Fitting a nanobody to a helical protein surface

A helical surface that mixes leucine and alanine with histidine, glutamine and charged side chains poses a chemical problem: a binder must cover the greasy parts without stranding polar groups away from water. Here that surface belongs to a bacterial protein annotated as D-fructose-6-phosphate amidotransferase, and the binder is a nanobody. Every structure and outcome below is computed by a prediction model, and no binding has been measured.

Target sequence: MAAYVIAEVNVTEPKSYEEYRKLVPATLEKHGGRFLVRGGAVETKEGGWAPARIVVLEFSSMAQARNWYHSPEYQQALAIRLKTADSKVIFVEGA

Starting nanobody: EVQLVESGGGLVQPGGSLRLSCAASDYLFRAFYIGWYRQAPGKGREFVAAIYRSGGTDYADSVKGRFTISRDNSKNTVYLQMNSLRAEDTAVYYCAALSGRSDPRLYWGQGTQVTVSS

Predicted complex (target, then binder):
Amino acid sequence: MAAYVIAEVNVTEPKSYEEYRKLVPATLEKHGGRFLVRGGAVETKEGGWAPARIVVLEFSSMAQARNWYHSPEYQQALAIRLKTADSKVIFVEGA
Amino acid sequence: EVQLVESGGGLVQPGGSLRLSCAASDYLFRAFYIGWYRQAPGKGREFVAAIYRSGGTDYADSVKGRFTISRDNSKNTVYLQMNSLRAEDTAVYYCAALSGRSDPRLYWGQGTQVTVSS
């Protein structure tokens, strides 16, 4: 089953956050992940939910998503995200 | 002063057990993430196990059910209990910590050798 990483991101330091964004694609490529959504425009429909930025990643399995998340190269990028944004991140198994 | 120091490595027979320790300075012990990685000869570092500040844990599939990560807050120490060891577990084991928001960096210890051999 595919796995999805879903993040709601509130960027607090935009210039430094850009450094994080530049590092992420190479980490995904190494672990077979890809962007499905990368900060695309958001349209609120119900519930008053108006997130500033949504990211959705796809992996072929939860194991690959975990390997990516815990990889040294992603963890170095994650350090930057933790300083430059407030985030909520979940991993979701696909259908 | 910011340090991670691993200990507890050694030579063990297949099926045996070892407990690794990662002693962390106060700053790093409060990290978002403390994890164990390992590196076999000629290979890159691979993830083994992690414990988050929240108490949550993650494991690589290859070690699930055999390894347990834990923490002792009174000693600023994270442990990796390794049971049912196999030859393929032979590697240098590294502790790593992802520091908090004020100075986010990935820190590494020096490594401790684990050898599983008859």

Numbering runs sequentially along each chain, without an antibody scheme. All mutations are in the nanobody, and each mutant is compared with the parent sequence, the best design up to that point.

1. R101G changes a CDR3 arginine that forms a salt bridge with target D86 and a hydrogen bond to the backbone of target L82. Is the effect on affinity positive, negative, or null? Prediction: negative, and the parent stays. The model finds no reliable binding pose. Glycine can make neither side-chain interaction, and it may also loosen the loop.

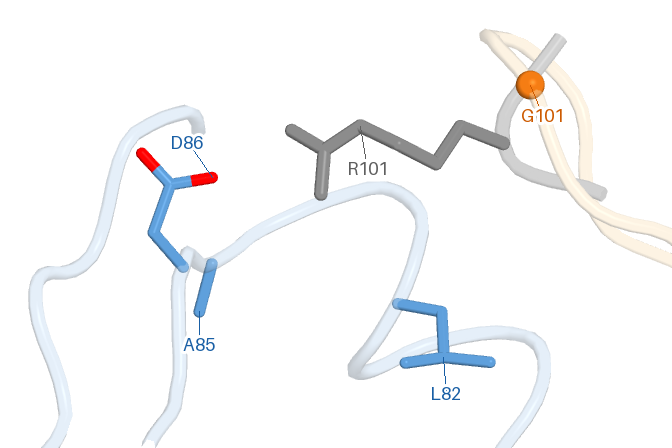
R101G beside target L82, A85 and D86, with the old side chain gray, the new one orange and target residues blue, as in all the close-ups. Throughout, dashed lines are the polar contacts of just the one model drawn; the text counts only contacts that most of the models share.

2. G100A adds a methyl group at a CDR3 position with no steady target contact. Where does this mutant land relative to the parent sequence? Prediction: far above it, so G100A is carried forward. A100 rests against target L82, which binder L98 releases. Binder Y33 leaves target H70 and hydrogen-bonds to Q75, while the backbone of binder L106 bonds to target Q76. Alanine probably adds nonpolar contact and steadies the loop.

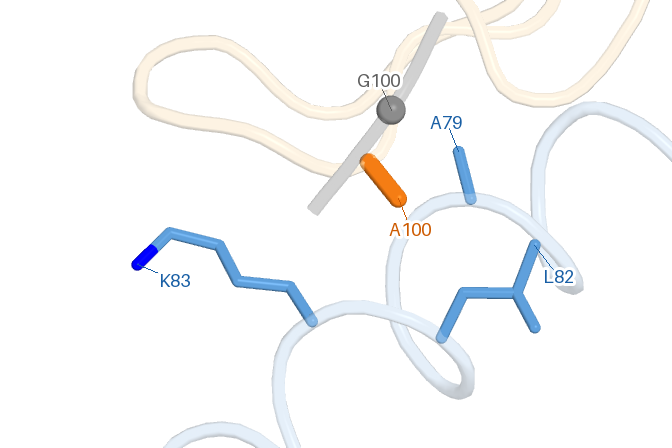
G100A with target A79, L82 and K83.

3. Y52R, L98F and S99L come together. In CDR2, Y52 grazes target Y69 and H70; in CDR3, L98 packs against target Q75, L78 and A79, and S99 brushes A79. Would these mutations leave binding unaffected? Prediction: no, binding drops sharply, and the parent stays. The mutant has no convincing pose. Added bulk or the new charge could be responsible, but this mutant cannot separate them.

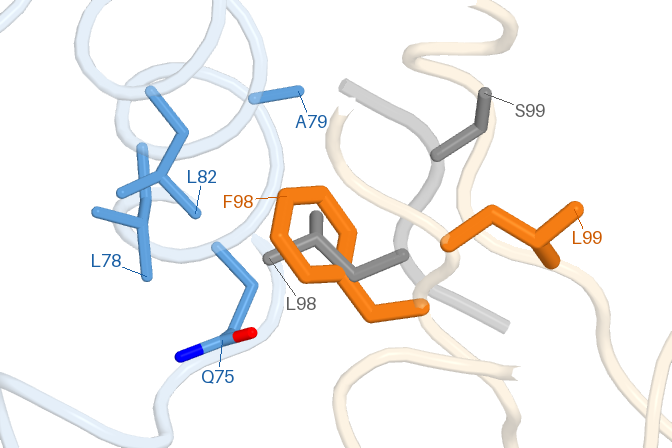
L98F and S99L with target Q75, L78, A79 and L82.

4. S102G removes a CDR3 side chain that only just reaches target K83. Is binding increased, decreased, or unchanged? Prediction: essentially unchanged, so the parent keeps S102. The glycine backbone hydrogen-bonds to target K83 without evident benefit, which suggests that neither this bond nor the serine contributes much.

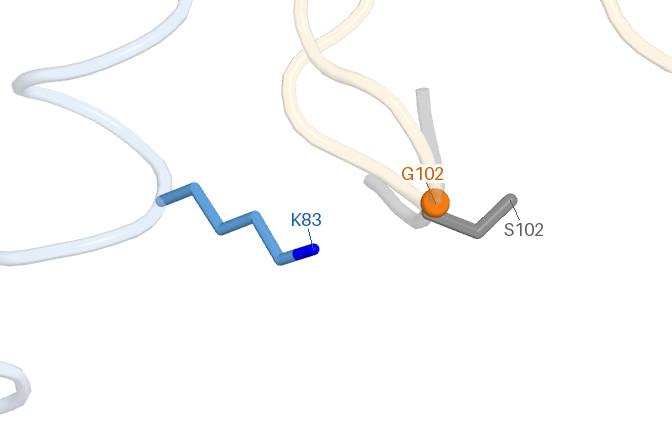
S102G with target K83.

5. L106N alters a CDR3 leucine that lies against target P72 and Q75 and bonds through its backbone to Q76. Does binding get better or worse? Prediction: much worse, most likely, and L106 stays. No dependable pose emerges. Asparagine is close to leucine in size, so the likely problem is a polar amide where a nonpolar surface is needed.

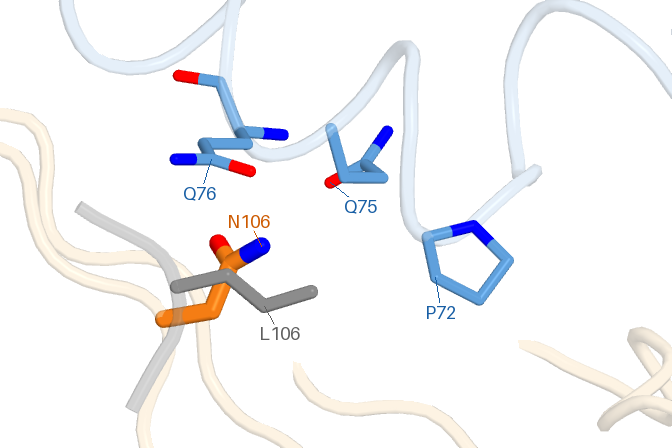
L106N with target P72, Q75 and Q76.

6. L98W puts an indole in place of the CDR3 leucine touching target Q75, L78 and A79. Would you regret ordering this mutant? Prediction: probably, as binding is far weaker; L98 stays. The model cannot place the nanobody with confidence. The broad, rigid ring may not fit where leucine sits against the helix.

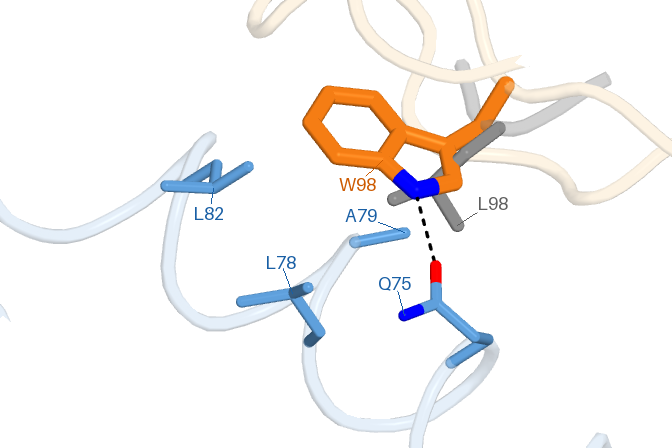
L98W with target Q75, L78, A79 and L82.

7. F32I, Y52I and S99L change CDR1 F32, which packs against target L82, along with Y52 and S99, which lightly touch target Y69 and H70, and A79, respectively. Is their effect on affinity positive, negative, or null? Prediction: strongly negative, and none is kept. I32 still meets target L82, but I52 and L99 make no steady contact, and binder L98 loses target Q75 and L78. Binder Y33 returns from target Q75 to H70, and binder D58 pairs with target R66. The shift may weaken the nonpolar packing, though no single mutation can be blamed.

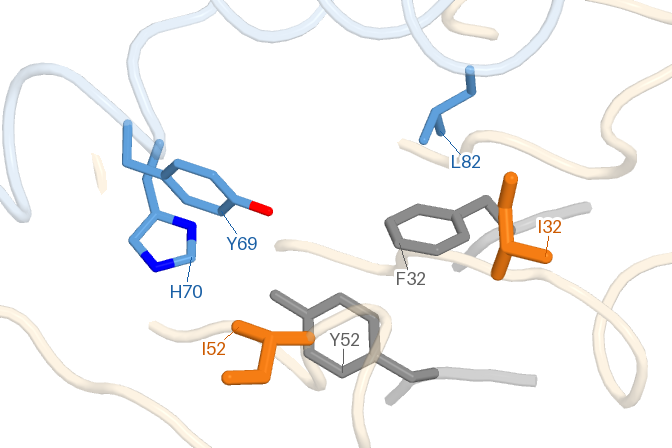
F32I and Y52I with target Y69, H70 and L82.

8. P104T replaces a CDR3 proline that sits against target A79 and K83. Where does the mutant land relative to the parent sequence? Prediction: far below it, so P104 stays. T104 keeps those contacts and adds target I80, while binder A100 gains target A79. The contacts do not explain the drop; proline's restraint on the backbone may be what is missing.

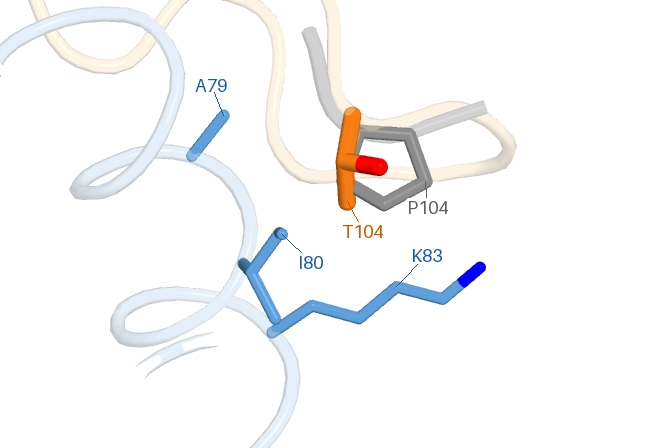
P104T with target A79, I80 and K83.

9. L106H introduces an imidazole where leucine meets target P72 and Q75, with a backbone bond to Q76. Is it true that binding would be unaffected? Prediction: no, it falls steeply, and the parent stands. There is no trustworthy pose. Like asparagine, histidine is more polar than leucine and probably replaces its packing poorly.

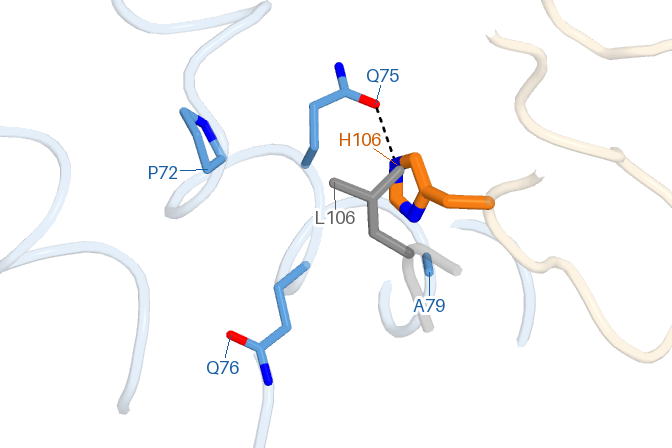
L106H with target P72, Q75, Q76 and A79.

10. Y33T and I34T in CDR1 join G56S in CDR2. Y33 packs against and hydrogen-bonds to target Q75, while I34 and G56 have no steady target contact. Is binding increased, decreased, or unchanged? Prediction: increased, and all three enter the parent sequence. T33 keeps the hydrogen bond, and T34 and S56 stay off the target. Binder F32 gains target L78, binder A50 gains H70, and binder Y52 settles against Y69. Meanwhile binder L98, A100 and L106 lose target Q75, L82 and P72, respectively. A smaller residue at 33 may let the surfaces reseat, but the credit belongs to the set.

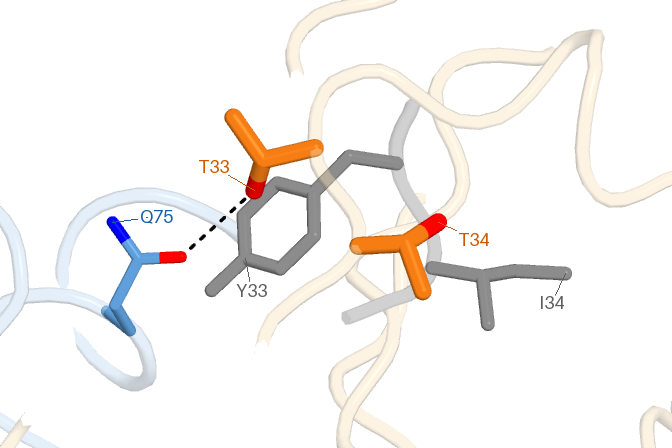
Y33T and I34T with target Q75.

11. Y52F removes the hydroxyl from a CDR2 tyrosine that now packs against target Y69 and H70 and hydrogen-bonds to H70. Does binding get better or worse? Prediction: better, most likely, so Y52F is carried forward. F52 keeps the packing without the hydrogen bond, and binder D58 gains packing and a salt bridge with target R66. The ring seems to be the useful part; the hydroxyl may cost more to strip of water than its bond repays.

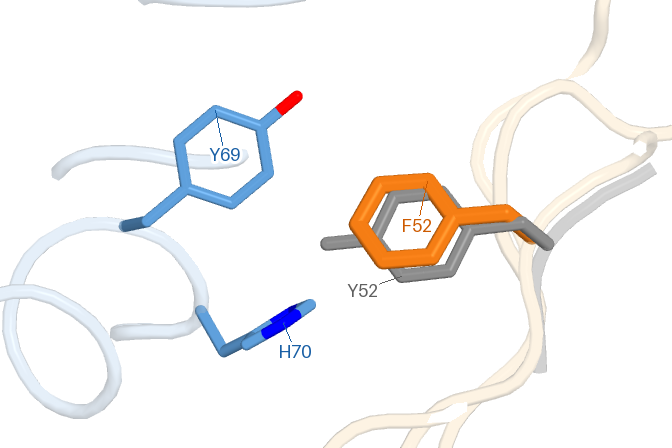
Y52F with target Y69 and H70.

12. A50L enlarges a CDR2 alanine that touches target H70. Is this a mutant to regret ordering? Prediction: probably, since binding is much poorer; A50 stays. No credible pose is found. Binder Y37, F47, F52 and D58 already surround target H70, likely leaving no room for leucine.

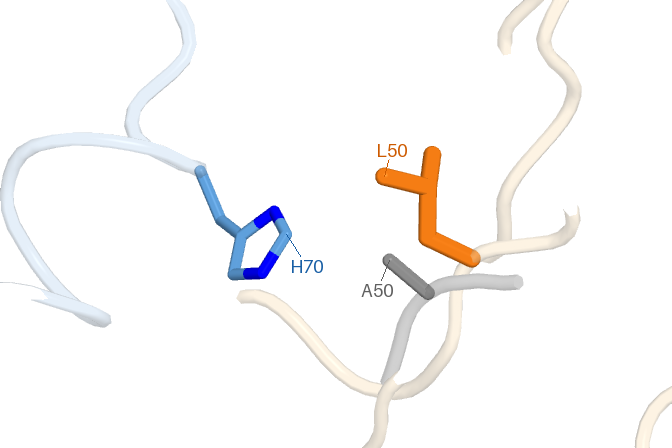
A50L with target H70.

13. F52R, D58W and L106P are made at once. F52 lies against target Y69 and H70, and L106 against Q75. CDR2 D58 packs against target R66 and H70, forming a salt bridge with the first and a hydrogen bond with the second. Is the effect on affinity positive, negative, or null? Prediction: heavily negative, and the parent stays. The pose becomes uncertain. Losing the aromatic ring, losing the acid or constraining CDR3 could each contribute.

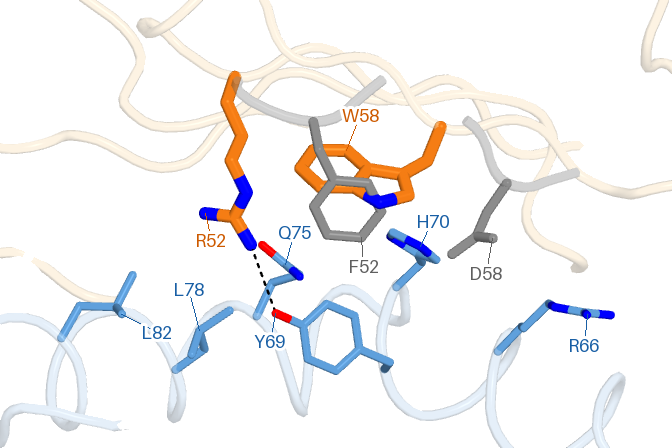
D58W and F52R with target R66, Y69, H70, Q75, L78 and L82.

14. L98F, this time alone, changes the leucine that now contacts target L78, A79 and L82. Where does it land relative to the parent sequence? Prediction: far below, so L98 is retained. The model settles on no reliable arrangement. Phenylalanine is also hydrophobic, which points to size and shape as the likely obstacle.

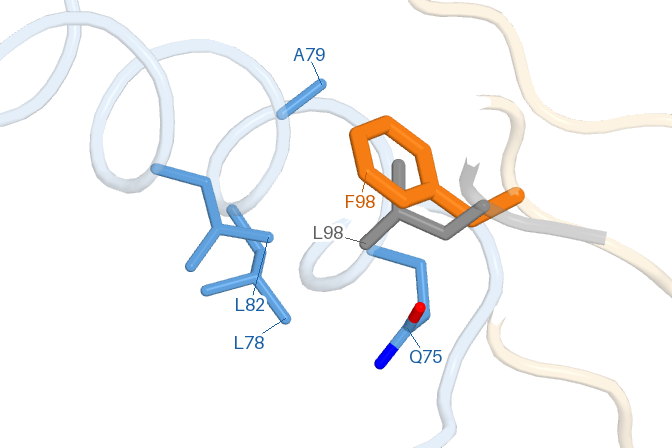
L98F with target Q75, L78, A79 and L82.

15. P104L replaces the proline now nestled against target A79, L82 and K83. Would binding be unaffected? Prediction: no, it drops, and P104 stays. L104 holds target L82 and K83 but loses A79. Binder D103 loses its salt bridge to target K83, although binder D61 gains one to R66. As with threonine, the loop may be less well shaped without proline.

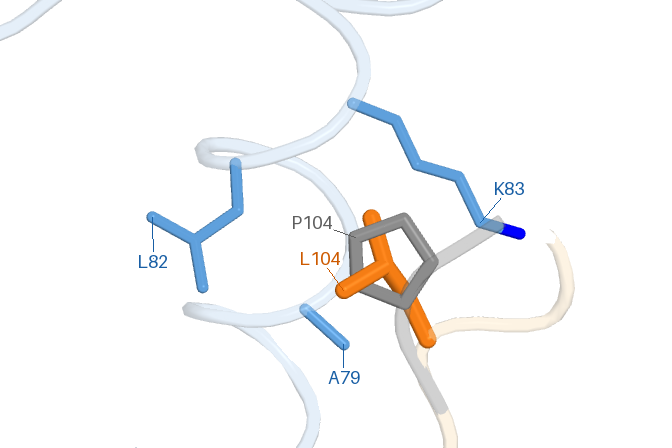
P104L with target A79, L82 and K83.

16. L106D places a carboxylate where leucine rests on target Q75. Is binding increased, decreased, or unchanged? Prediction: greatly decreased, so the parent is kept. No well-defined complex results. Aspartate gives up nonpolar surface, as asparagine and histidine do, and its charge is probably costly to bury.

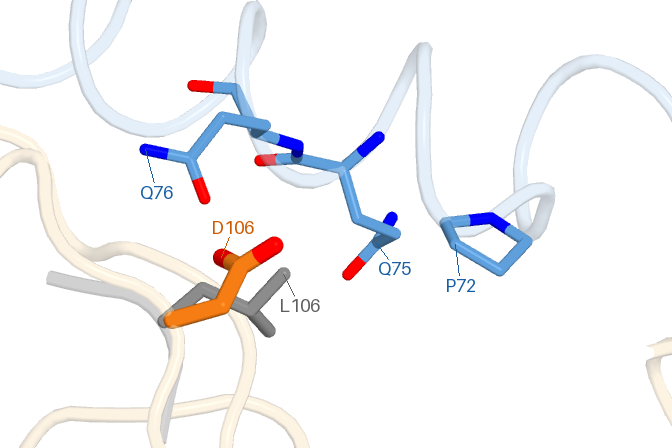
L106D laid onto the parent's pose, with target P72, Q75 and Q76.

17. L98Y substitutes a phenol for the leucine facing target L78, A79 and L82. Does binding get better or worse? Prediction: far worse, most likely, and L98 remains. The nanobody cannot be positioned reliably. Together with phenylalanine and tryptophan, this suggests a space that suits a branched aliphatic chain better than an aromatic ring.

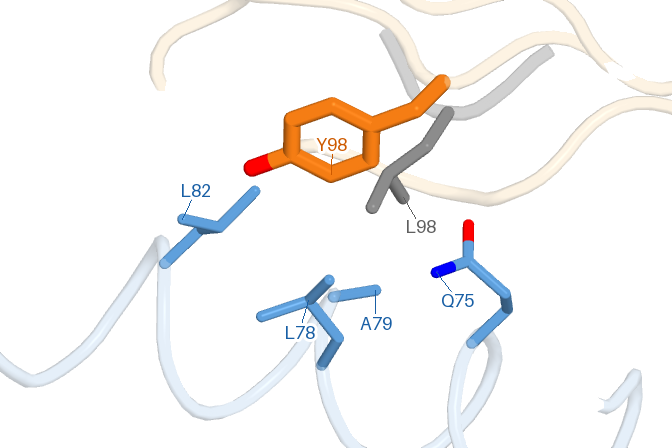
L98Y laid onto the parent's pose, with target Q75, L78, A79 and L82.

18. D103Y, P104F and R105F change adjacent CDR3 residues. D103 forms a salt bridge with target K83, P104 packs against target A79, L82 and K83, and R105 skims A79. Would you regret ordering this mutant? Prediction: probably, as binding weakens; the parent stays. F104 keeps proline's contacts, but Y103 only grazes target K83 and F105 has no steady partner. Binder D61 gains contact with target A63 and a salt bridge to R66. Loss of the K83 pairing or of proline may matter, but their effects are not separated.

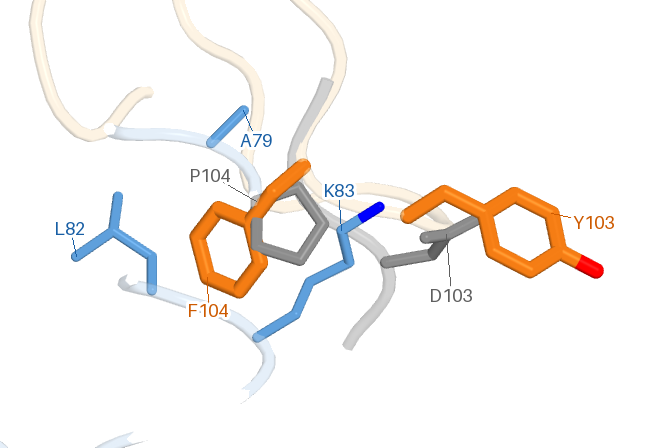
P104F and D103Y with target A79, L82 and K83.

The best design overall is mutant 11, which carries Y33T, I34T, Y52F, G56S and G100A. It has a confidently modelled interface and is predicted to bind far better than the starting nanobody.

Final nanobody: EVQLVESGGGLVQPGGSLRLSCAASDYLFRAFTTGWYRQAPGKGREFVAAIFRSGSTDYADSVKGRFTISRDNSKNTVYLQMNSLRAEDTAVYYCAALSARSDPRLYWGQGTQVTVSS

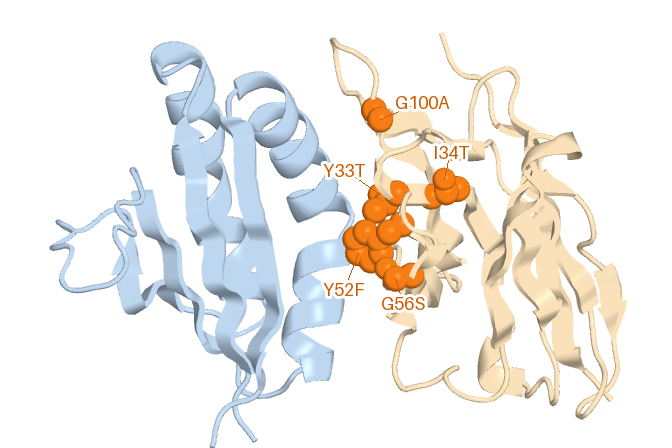
The whole final complex, with the target pale blue, the nanobody pale orange and side chains that differ from the start as orange spheres.

What does this target want from a binder? Around target Y69 and H70, the predictions favor phenylalanine at binder position 52 and a small residue at 50, supported by framework Y37 and F47. Binder Y37 and W108 cover target P72. Along target Q75 to L82, they favor leucine at 98 and 106 and proline at 104, with F32 adding nonpolar contact. T33 supplies a hydrogen bond to target Q75, though it is tested only in combination.

At the edges, binder D58 and D103 pair with target R66 and K83. The predictions also favor alanine at 100 and arginine at 101 over glycine, although neither is a steady contact in the final model. They argue against aromatic rings at 98, leucine's bulk at 50, polar or charged side chains at 106, and replacing P104.